Antibody mutations at the surface of SdpR

The target was SdpR, a transcriptional repressor from Coriobacteriales. Its sequence, possibly a single domain of the protein, was: MVGDGFKALSDPTRRRILELLGERDMTAGEIGEHFLQNKATLSHHLEVLREAGLVEAERRGRNVLYRLDTTVLQGLISWFLGLTETEASDEG

The site was a largely helical patch of aromatic and aliphatic side chains, bordered by charged residues and loops. The binder was an antibody Fv, which started as: VH: EVQLVQSGAEVKKPGSSVKVSCKASGGSFSSRSASWVRQAPGQGLEWMGVILYEVDFIDYAQKFQGRVTITADESTSTAYMELSSLRSEDTAVYYCARYPSPSSDDKAVYWGQGTLVTVSS VL: NFMLTQPHSVSESPGKTVTISCTRSSGIKIKFIVQWYQQRPGSAPTTVIYRNNQRASGVPDRFSGSIDSSSNSASLTISGLKTEDEADYYCQSLYILVFQIVFGGGTKLTVL

A model of the two together, with the target as the first chain:
């Protein structure tokens, strides 16, 4: 649902996390270096983003690597620009 | 024919606030967003923020975070932008721009005529 | 930081063709979707091209837009240049979030 994606984006910290992941994939530790918030708060934000389908998490040994999932974001972009599903496919 | 009509020019002192309105009128217009963009004399376009009415989403450019407030009244098709703690470098023409909804036949972005805000001592 | 780069100015003679480029910062994961705006002196911007290659209503077919995803670039092409085309042209796109709107620095087109 478009509304669920926008709810996940309503928090400035989550938007900043997505900006960081838009540049490269990062571990939770690497993301945390950009924030003053504690690890529990950061983990909550990452879980909200993952549940919304905006990020993916991949276990790499004892670290978890996060990456941006552009599928949901591209759907929100299509909604914002007034594209149909077919037109959104042609924009790529 | 859809038109975006903005409030008139304003002269402000440093430290004060300004609130600019942008009303959609004419024709059948379906819009789910309003963006605010400013242009200092001789400069390019600078995005300030956006409001999406139907999903209660607001985002601001980081440069203006904490000084700008964008609101909307869907019943009157009017968006508002308020900029506080004004400085001389905030002197600019302020534009609203509105993006179409998915159901709109009109897919082009529409621009208001601009509102000159002059900040001087 | 996400940036859209345009040439500062271009010029060409009436009747000729000009292309204005808009290049996005590398490494951006979302699709490159661009709007083009024309701004004449003392006037508000108006949309000439939306969503890469769609002409806004009333825009002559001598205006066209294209995108090259492999080079992160978009182009506005104006053929059959007329003196009335003399204006500033801005590209506009989105960053990571659908609503972080970014403008290019603008290109002054002079028709000599």
């Amino acid at each position: 649902m478009v509304g669920d994606g926008f709810k996940a984006l309503s928090d400035p910290t989550r938007r900043r996390i997505l900006e960081l992941l838009g540049e490269r994939d990062m571990t939770a530790g690497e993301i945390g270096e950009h924030f003053l918030q504690n690890k529990a708060t950061l983990s909550h934000h990452l879980e909200v983003l993952r549940e919304a389908g905006l990020v993916e998490a991949e276990r790499r040994g004892r670290n978890v690597l996060y990456r941006l999932d552009t599928t949901v974001l591209q759907g929100l972009i299509s909604w914002f620009l007034g594209l149909t599903e077919t037109e959104a496919s042609d924009e790529g | 024919e859809v038109q975006l009509v903005q409030s008139g020019a304003e002269v402000k002192k440093p430290g004060s606030s300004v609130k600019v309105s942008c009303k959609a009128s004419g024709g059948s217009f379906s819009s789910r967003s309003a963006s605010w963009v400013r242009q200092a004399p001789g400069q390019g376009l600078e995005w300030m923020g956006v409001i999406l009415y139907e999903v209660d989403f607001i985002d601001y450019a980081q440069k203006f975070q904490g000084r700008v407030t964008i609101t909307a009244d869907e019943s009157t098709s009017t968006a508002y932008m308020e900029l506080s703690s004004l400085r001389s470098e905030d002197t600019a023409v302020y534009y609203c721009a509105r993006y179409p909804s998915p159901s709109s036949d009109d897919k082009a972005v529409y621009w208001g005529q601009g509102t000159l805000v002059t900040v001087s001592s | 930081n996400f940036m859209l780069t345009q040439p500062h100015s271009v010029s060409e003679s009436p009747g000729k063709t000009v292309t204005i480029s808009c290049t996005r910062s590398s490494g951006i994961k979302i699709k490159f979707i661009v709007q083009w705006y024309q701004q004449r002196p003392g006037s508000a911007p108006t949309t000439v091209i939306y969503r890469n290659n769609q002409r806004a209503s009333g825009v002559p077919d001598r205006f066209s837009g294209s995108i090259d995803s492999s080079s992160n670039s978009a182009s506005l092409t104006i053929s059959g240049l007329k003196t009335e085309d003399e204006a500033d042209y801005y590209c506009q796109s989105l960053y990571i979030l659908v609503f972080q709107i970014v403008f290019g620095g603008g290109t002054k087109l002079t028709v000599l």

All the structures and binding effects described here were inferred by computation, not observed in experiments. Numbering runs sequentially along each chain. Antibody residues are always labelled heavy or light, and unlabelled residues belong to the target.

In the starting model, CDR-H2 covered F6, W79 and F80, while heavy D59 formed a salt bridge with R15. CDR-L3 lay across L18, E19 and I77, and CDR-L1 reached D25. Each trial was built on and compared with the baseline, the best design up to that point.

Trial 1, light I28T/V98I, came out ahead in the prediction. Light position 28 had no lasting contact before or after. Light V98 had rested against F6, L76 and I77, whereas the isoleucine lay against R15 and E19, with its backbone hydrogen-bonded to R15. Light I96 also left L18 for L73 and I77. A reseating of CDR-L3 may explain the gain, although neither mutation was tested alone. Both entered the baseline.

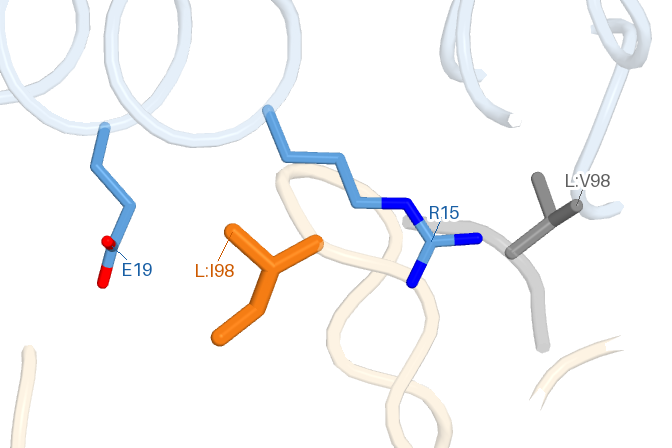
Light V98I near R15 and E19, with the old binder laid onto the new pose, the old side chain gray, the new one orange and target residues blue. The close-ups each come from a single predicted structure, whose polar contacts are dashed; a bond that most other predictions lack is treated as absent in the text.

Trial 2, light K29R, was predicted to be strongly deleterious. The lysine in CDR-L1 had only grazed D25 and T70, while arginine formed a salt bridge with D25 and leaned on R24 and L68. Elsewhere, heavy E54 lost W79, heavy V55 lost G3 and light I30 lost T70. In this background, the local gain may have cost the wider fit.

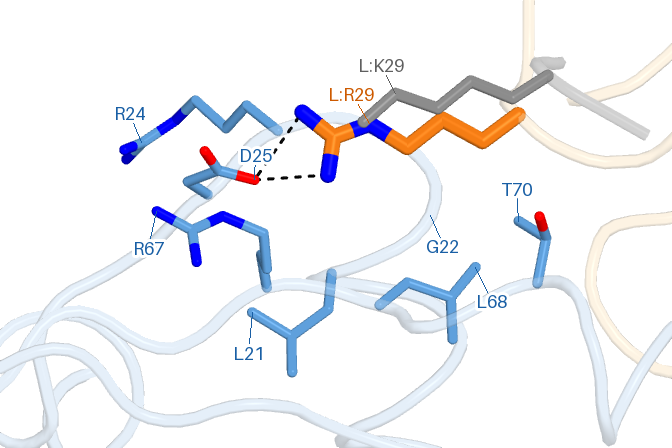
Light K29R with target residues R24, D25, L68 and T70.

With light K31R/I33V/L94A in trial 3, the modelled interaction got much weaker. The new arginine touched Q74, but the backbone hydrogen bond made by light K31 was gone. Valine hardly reached L81, and alanine gave up the leucine's contacts with I77 and F80. Shortening these side chains plausibly left hydrophobic surface poorly covered, though the individual effects could not be separated.

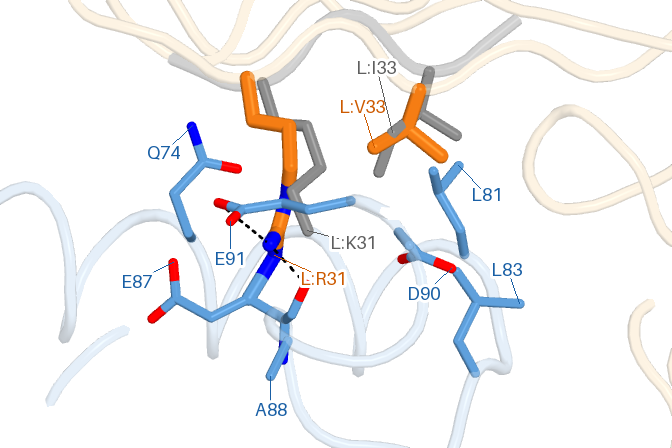
Light K31R/I33V with target residues including Q74, L81 and L83.

Trial 4, heavy V55W, came out far behind in the prediction. Tryptophan met the same residues as valine: V2, G3, F6 and W79. Its CDR-H2 neighbours, however, were dislodged, heavy E54 from W79 and heavy F57 from F6. This suggested that the large ring crowded a place that valine already filled.

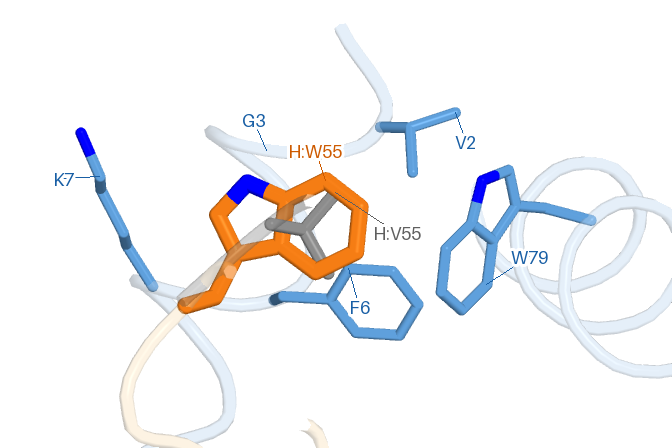
Heavy V55W beside V2, G3, F6 and W79.

Trial 5, heavy R32Y/P102L, gave what was expected to be a weaker binder. Heavy R32 in CDR-H1 had lain against W79 and hydrogen-bonded to its backbone, and tyrosine did neither. The leucine in CDR-H3 simply kept proline's contact with G82, while heavy Y99 lost L81. Removing arginine's long, flexible hydrogen-bond donor was one plausible cost.

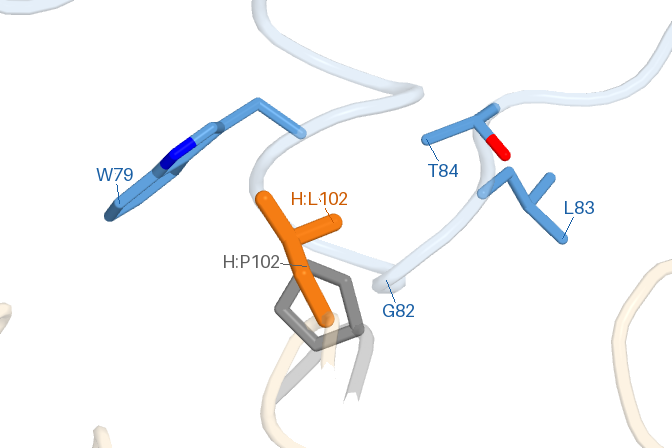
Heavy P102L near W79, G82, L83 and T84.

Trial 6 combined heavy Y99S/P102G with light L94D and was predicted to be highly deleterious. Serine touched G82 instead of F80 and L81, glycine made no stable contact, and aspartate only skimmed the surface near I77. The whole pose shifted. Stripping away nonpolar bulk while placing a charge beside a hydrophobic helix probably undermined the fit.

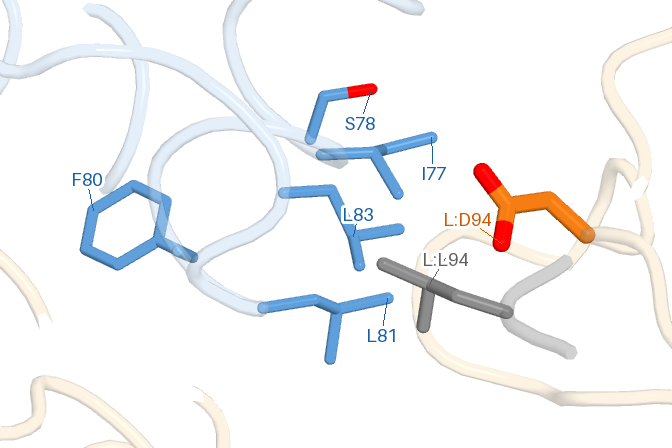
Light L94D with target residues I77, F80, L81 and L83.

In trial 7, light I98T made the modelled interaction stronger. Threonine kept the backbone hydrogen bond to R15 and still sat against R15 and E19, so the contacts alone did not explain the gain. A small polar side chain may simply have suited those charged neighbours better than isoleucine. The mutation was carried forward.

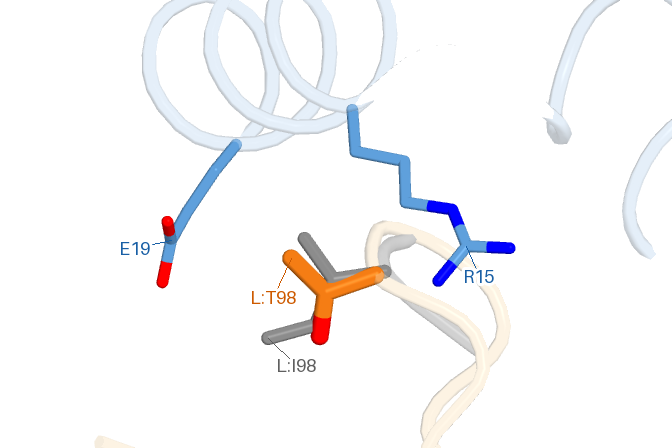
Light I98T beside R15 and E19.

Heavy R32E/P100Y, in trial 8, fell behind the new baseline in the prediction. Tyrosine settled against L81 and G82, where proline had only brushed G82. Glutamate, however, lost the arginine's hydrogen bonds to the backbone of W79 and L83. A carboxylate cannot donate to backbone carbonyls, and the added tyrosine contact apparently did not compensate.

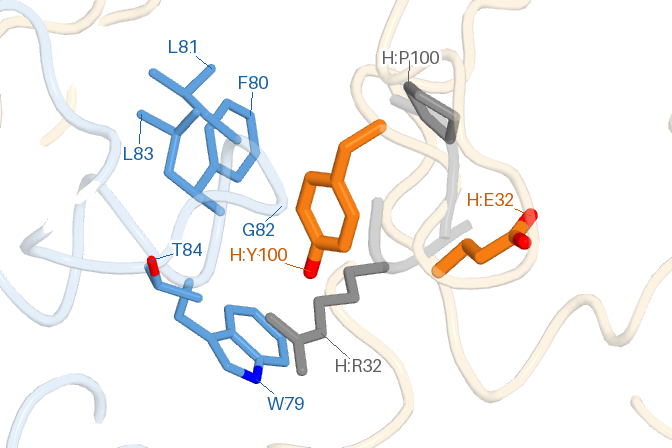
Heavy R32E/P100Y along the target stretch from W79 to T84.

Trial 9, heavy K107Y/light R51W, was predicted to be deleterious. The tyrosine in CDR-H3 touched G82, as lysine had. In CDR-L2, tryptophan retained L83 but lost L81 and the arginine's salt bridge with E91. Both mutations removed positive charge near the target's acidic tail, which may have contributed.

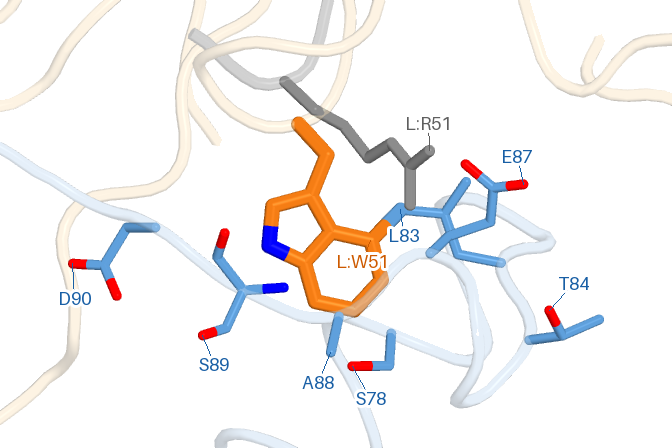
Light R51W near L83, T84, E87 and D90.

Trial 10 introduced heavy K107H/light I101M, and the result was expected to be a much weaker binder. Histidine stayed on G82, but methionine lost the contact that light I101 had made with F80. Heavy R32 also lost its hydrogen bond to W79. Branched isoleucine may have supported F80 better than flexible methionine, although the pairing left the cause uncertain.

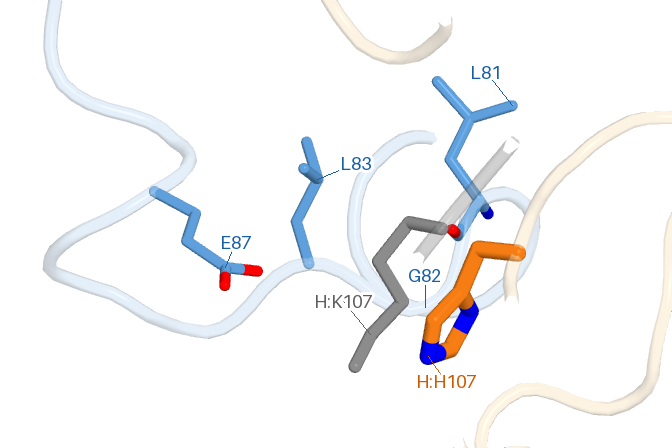
Heavy K107H with target residues L81, G82, L83 and E87.

The modelled interaction got far weaker with heavy E54G/F57Y in trial 11. Glycine gave up the contact with W79, and tyrosine kept F6 but lost S10. The salt bridge between heavy D59 and R15 disappeared too. A more flexible backbone and an added hydroxyl could together have unsettled CDR-H2.

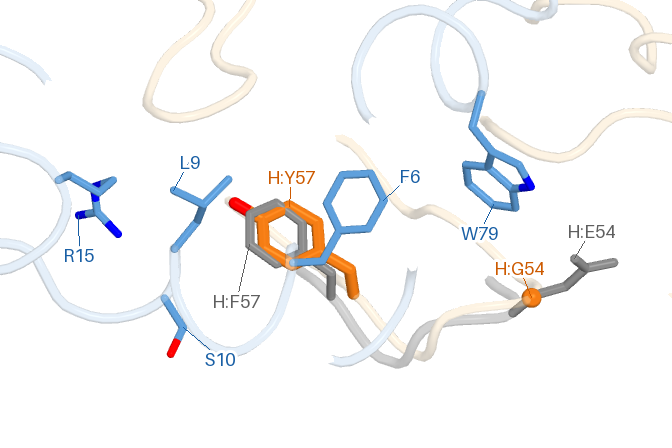
Heavy E54G/F57Y near F6, S10, R15 and W79.

Trial 12, light I30M, came out behind in the prediction. Both side chains reached from CDR-L1 to T70, L73 and Q74, so the contacts offered no explanation. Methionine's extra flexibility may have made the same fit more costly.

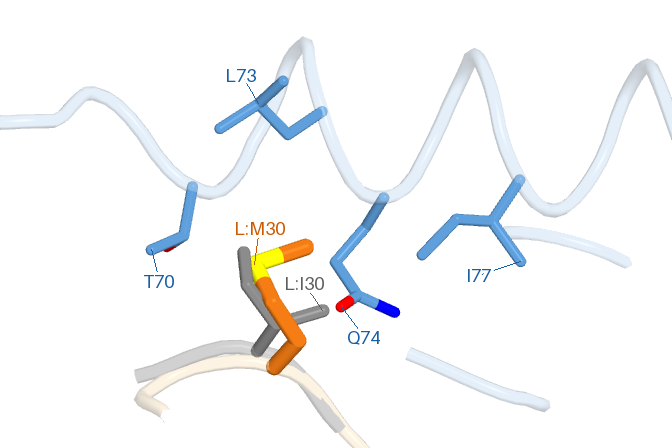
Light I30M beside T70, L73, Q74 and I77.

Trial 13 joined heavy R32L/E54P with light T98R, a combination predicted to be strongly deleterious. Leucine lost the hydrogen bonds to the backbone of W79 and L83, while proline still touched W79. Light R98 gained a salt bridge with E19, but it lacked the backbone bond to R15 and approached the positively charged R16. Repulsion and lost hydrogen bonds probably outweighed the new ion pair.

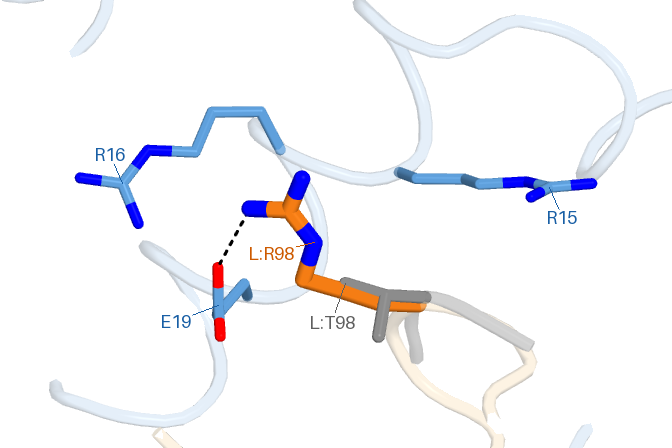
Light T98R with target residues R15, R16 and E19.

In trial 14, heavy D59W/light L97W yielded a design expected to bind much more weakly. Heavy W59 lay against S10 and R15 at the expense of the salt bridge. Light W97 added E19 and G22 to the leucine's contacts, but neighbouring light T98 lost E19 and its hydrogen bond to R15. Covering more surface seemed a poor exchange for the polar interactions around R15.

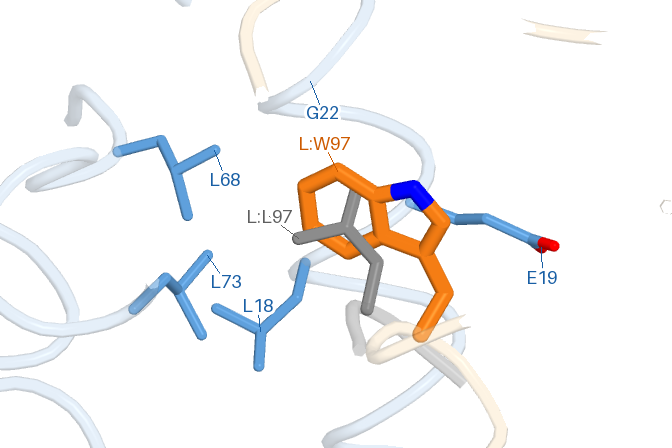
Light L97W among L18, E19, G22, L68 and L73.

Trial 15, heavy S33G together with light K29R/F32L, was predicted to be beneficial. Light R29 kept the lysine's salt bridge with D25, traded T70 for R24 and hydrogen-bonded to the backbone of L21. Light position 32 had no persistent contact either way. Glycine gave up the serine's contact with F80, and light R51 lost E91, but heavy R32, heavy P102 and heavy E54 newly engaged T84, E85 and T86, respectively. Since light K29R alone had fared badly on an earlier baseline, the gain presumably depended on its companions or on the changed background. All three mutations were kept.

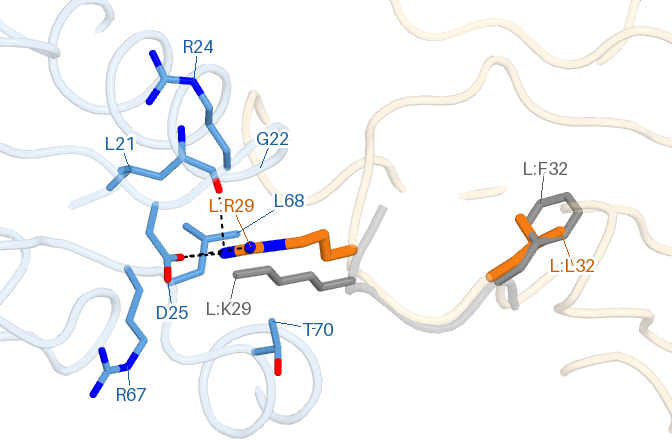
Light K29R/F32L with target residues including L21, R24, D25 and T70.

That design was the best overall and came out far ahead of the start in the prediction. It carried heavy S33G and light I28T/K29R/F32L/V98T, and its sequence was: VH: EVQLVQSGAEVKKPGSSVKVSCKASGGSFSSRGASWVRQAPGQGLEWMGVILYEVDFIDYAQKFQGRVTITADESTSTAYMELSSLRSEDTAVYYCARYPSPSSDDKAVYWGQGTLVTVSS VL: NFMLTQPHSVSESPGKTVTISCTRSSGTRIKLIVQWYQQRPGSAPTTVIYRNNQRASGVPDRFSGSIDSSSNSASLTISGLKTEDEADYYCQSLYILTFQIVFGGGTKLTVL

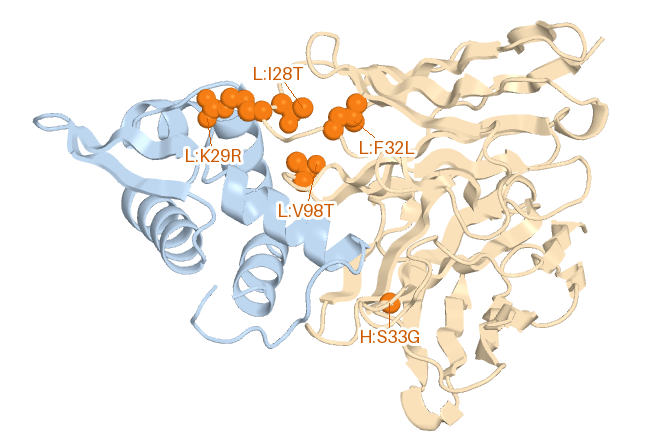
The final complex, with the target pale blue, the binder pale orange and side chains that differ from the start as orange spheres.

Taken together, the predictions favored a closely fitted hydrophobic centre. Heavy L52, heavy V55, heavy F57 and light F99 covered F6, while heavy Y99, light L94 and light I101 surrounded F80. Branched aliphatic side chains at light positions 30, 96 and 97 served the surface around L73. At the rim, the favored designs had an arginine at heavy 32 to bond to the backbone near W79, an aspartate at heavy 59 facing R15, and a small polar threonine at light 98. They also kept a positive charge at light 29 facing D25, with the choice of lysine or arginine depending on context.

The predictions disfavored tryptophan at heavy 55 and methionine at light 30. They also went against combinations that shrank the hydrophobic side chains near F80, replaced heavy R32 or heavy D59, or put a positive charge beside R16. Above all, they favored adding contacts only where the surrounding loops could still fit the target.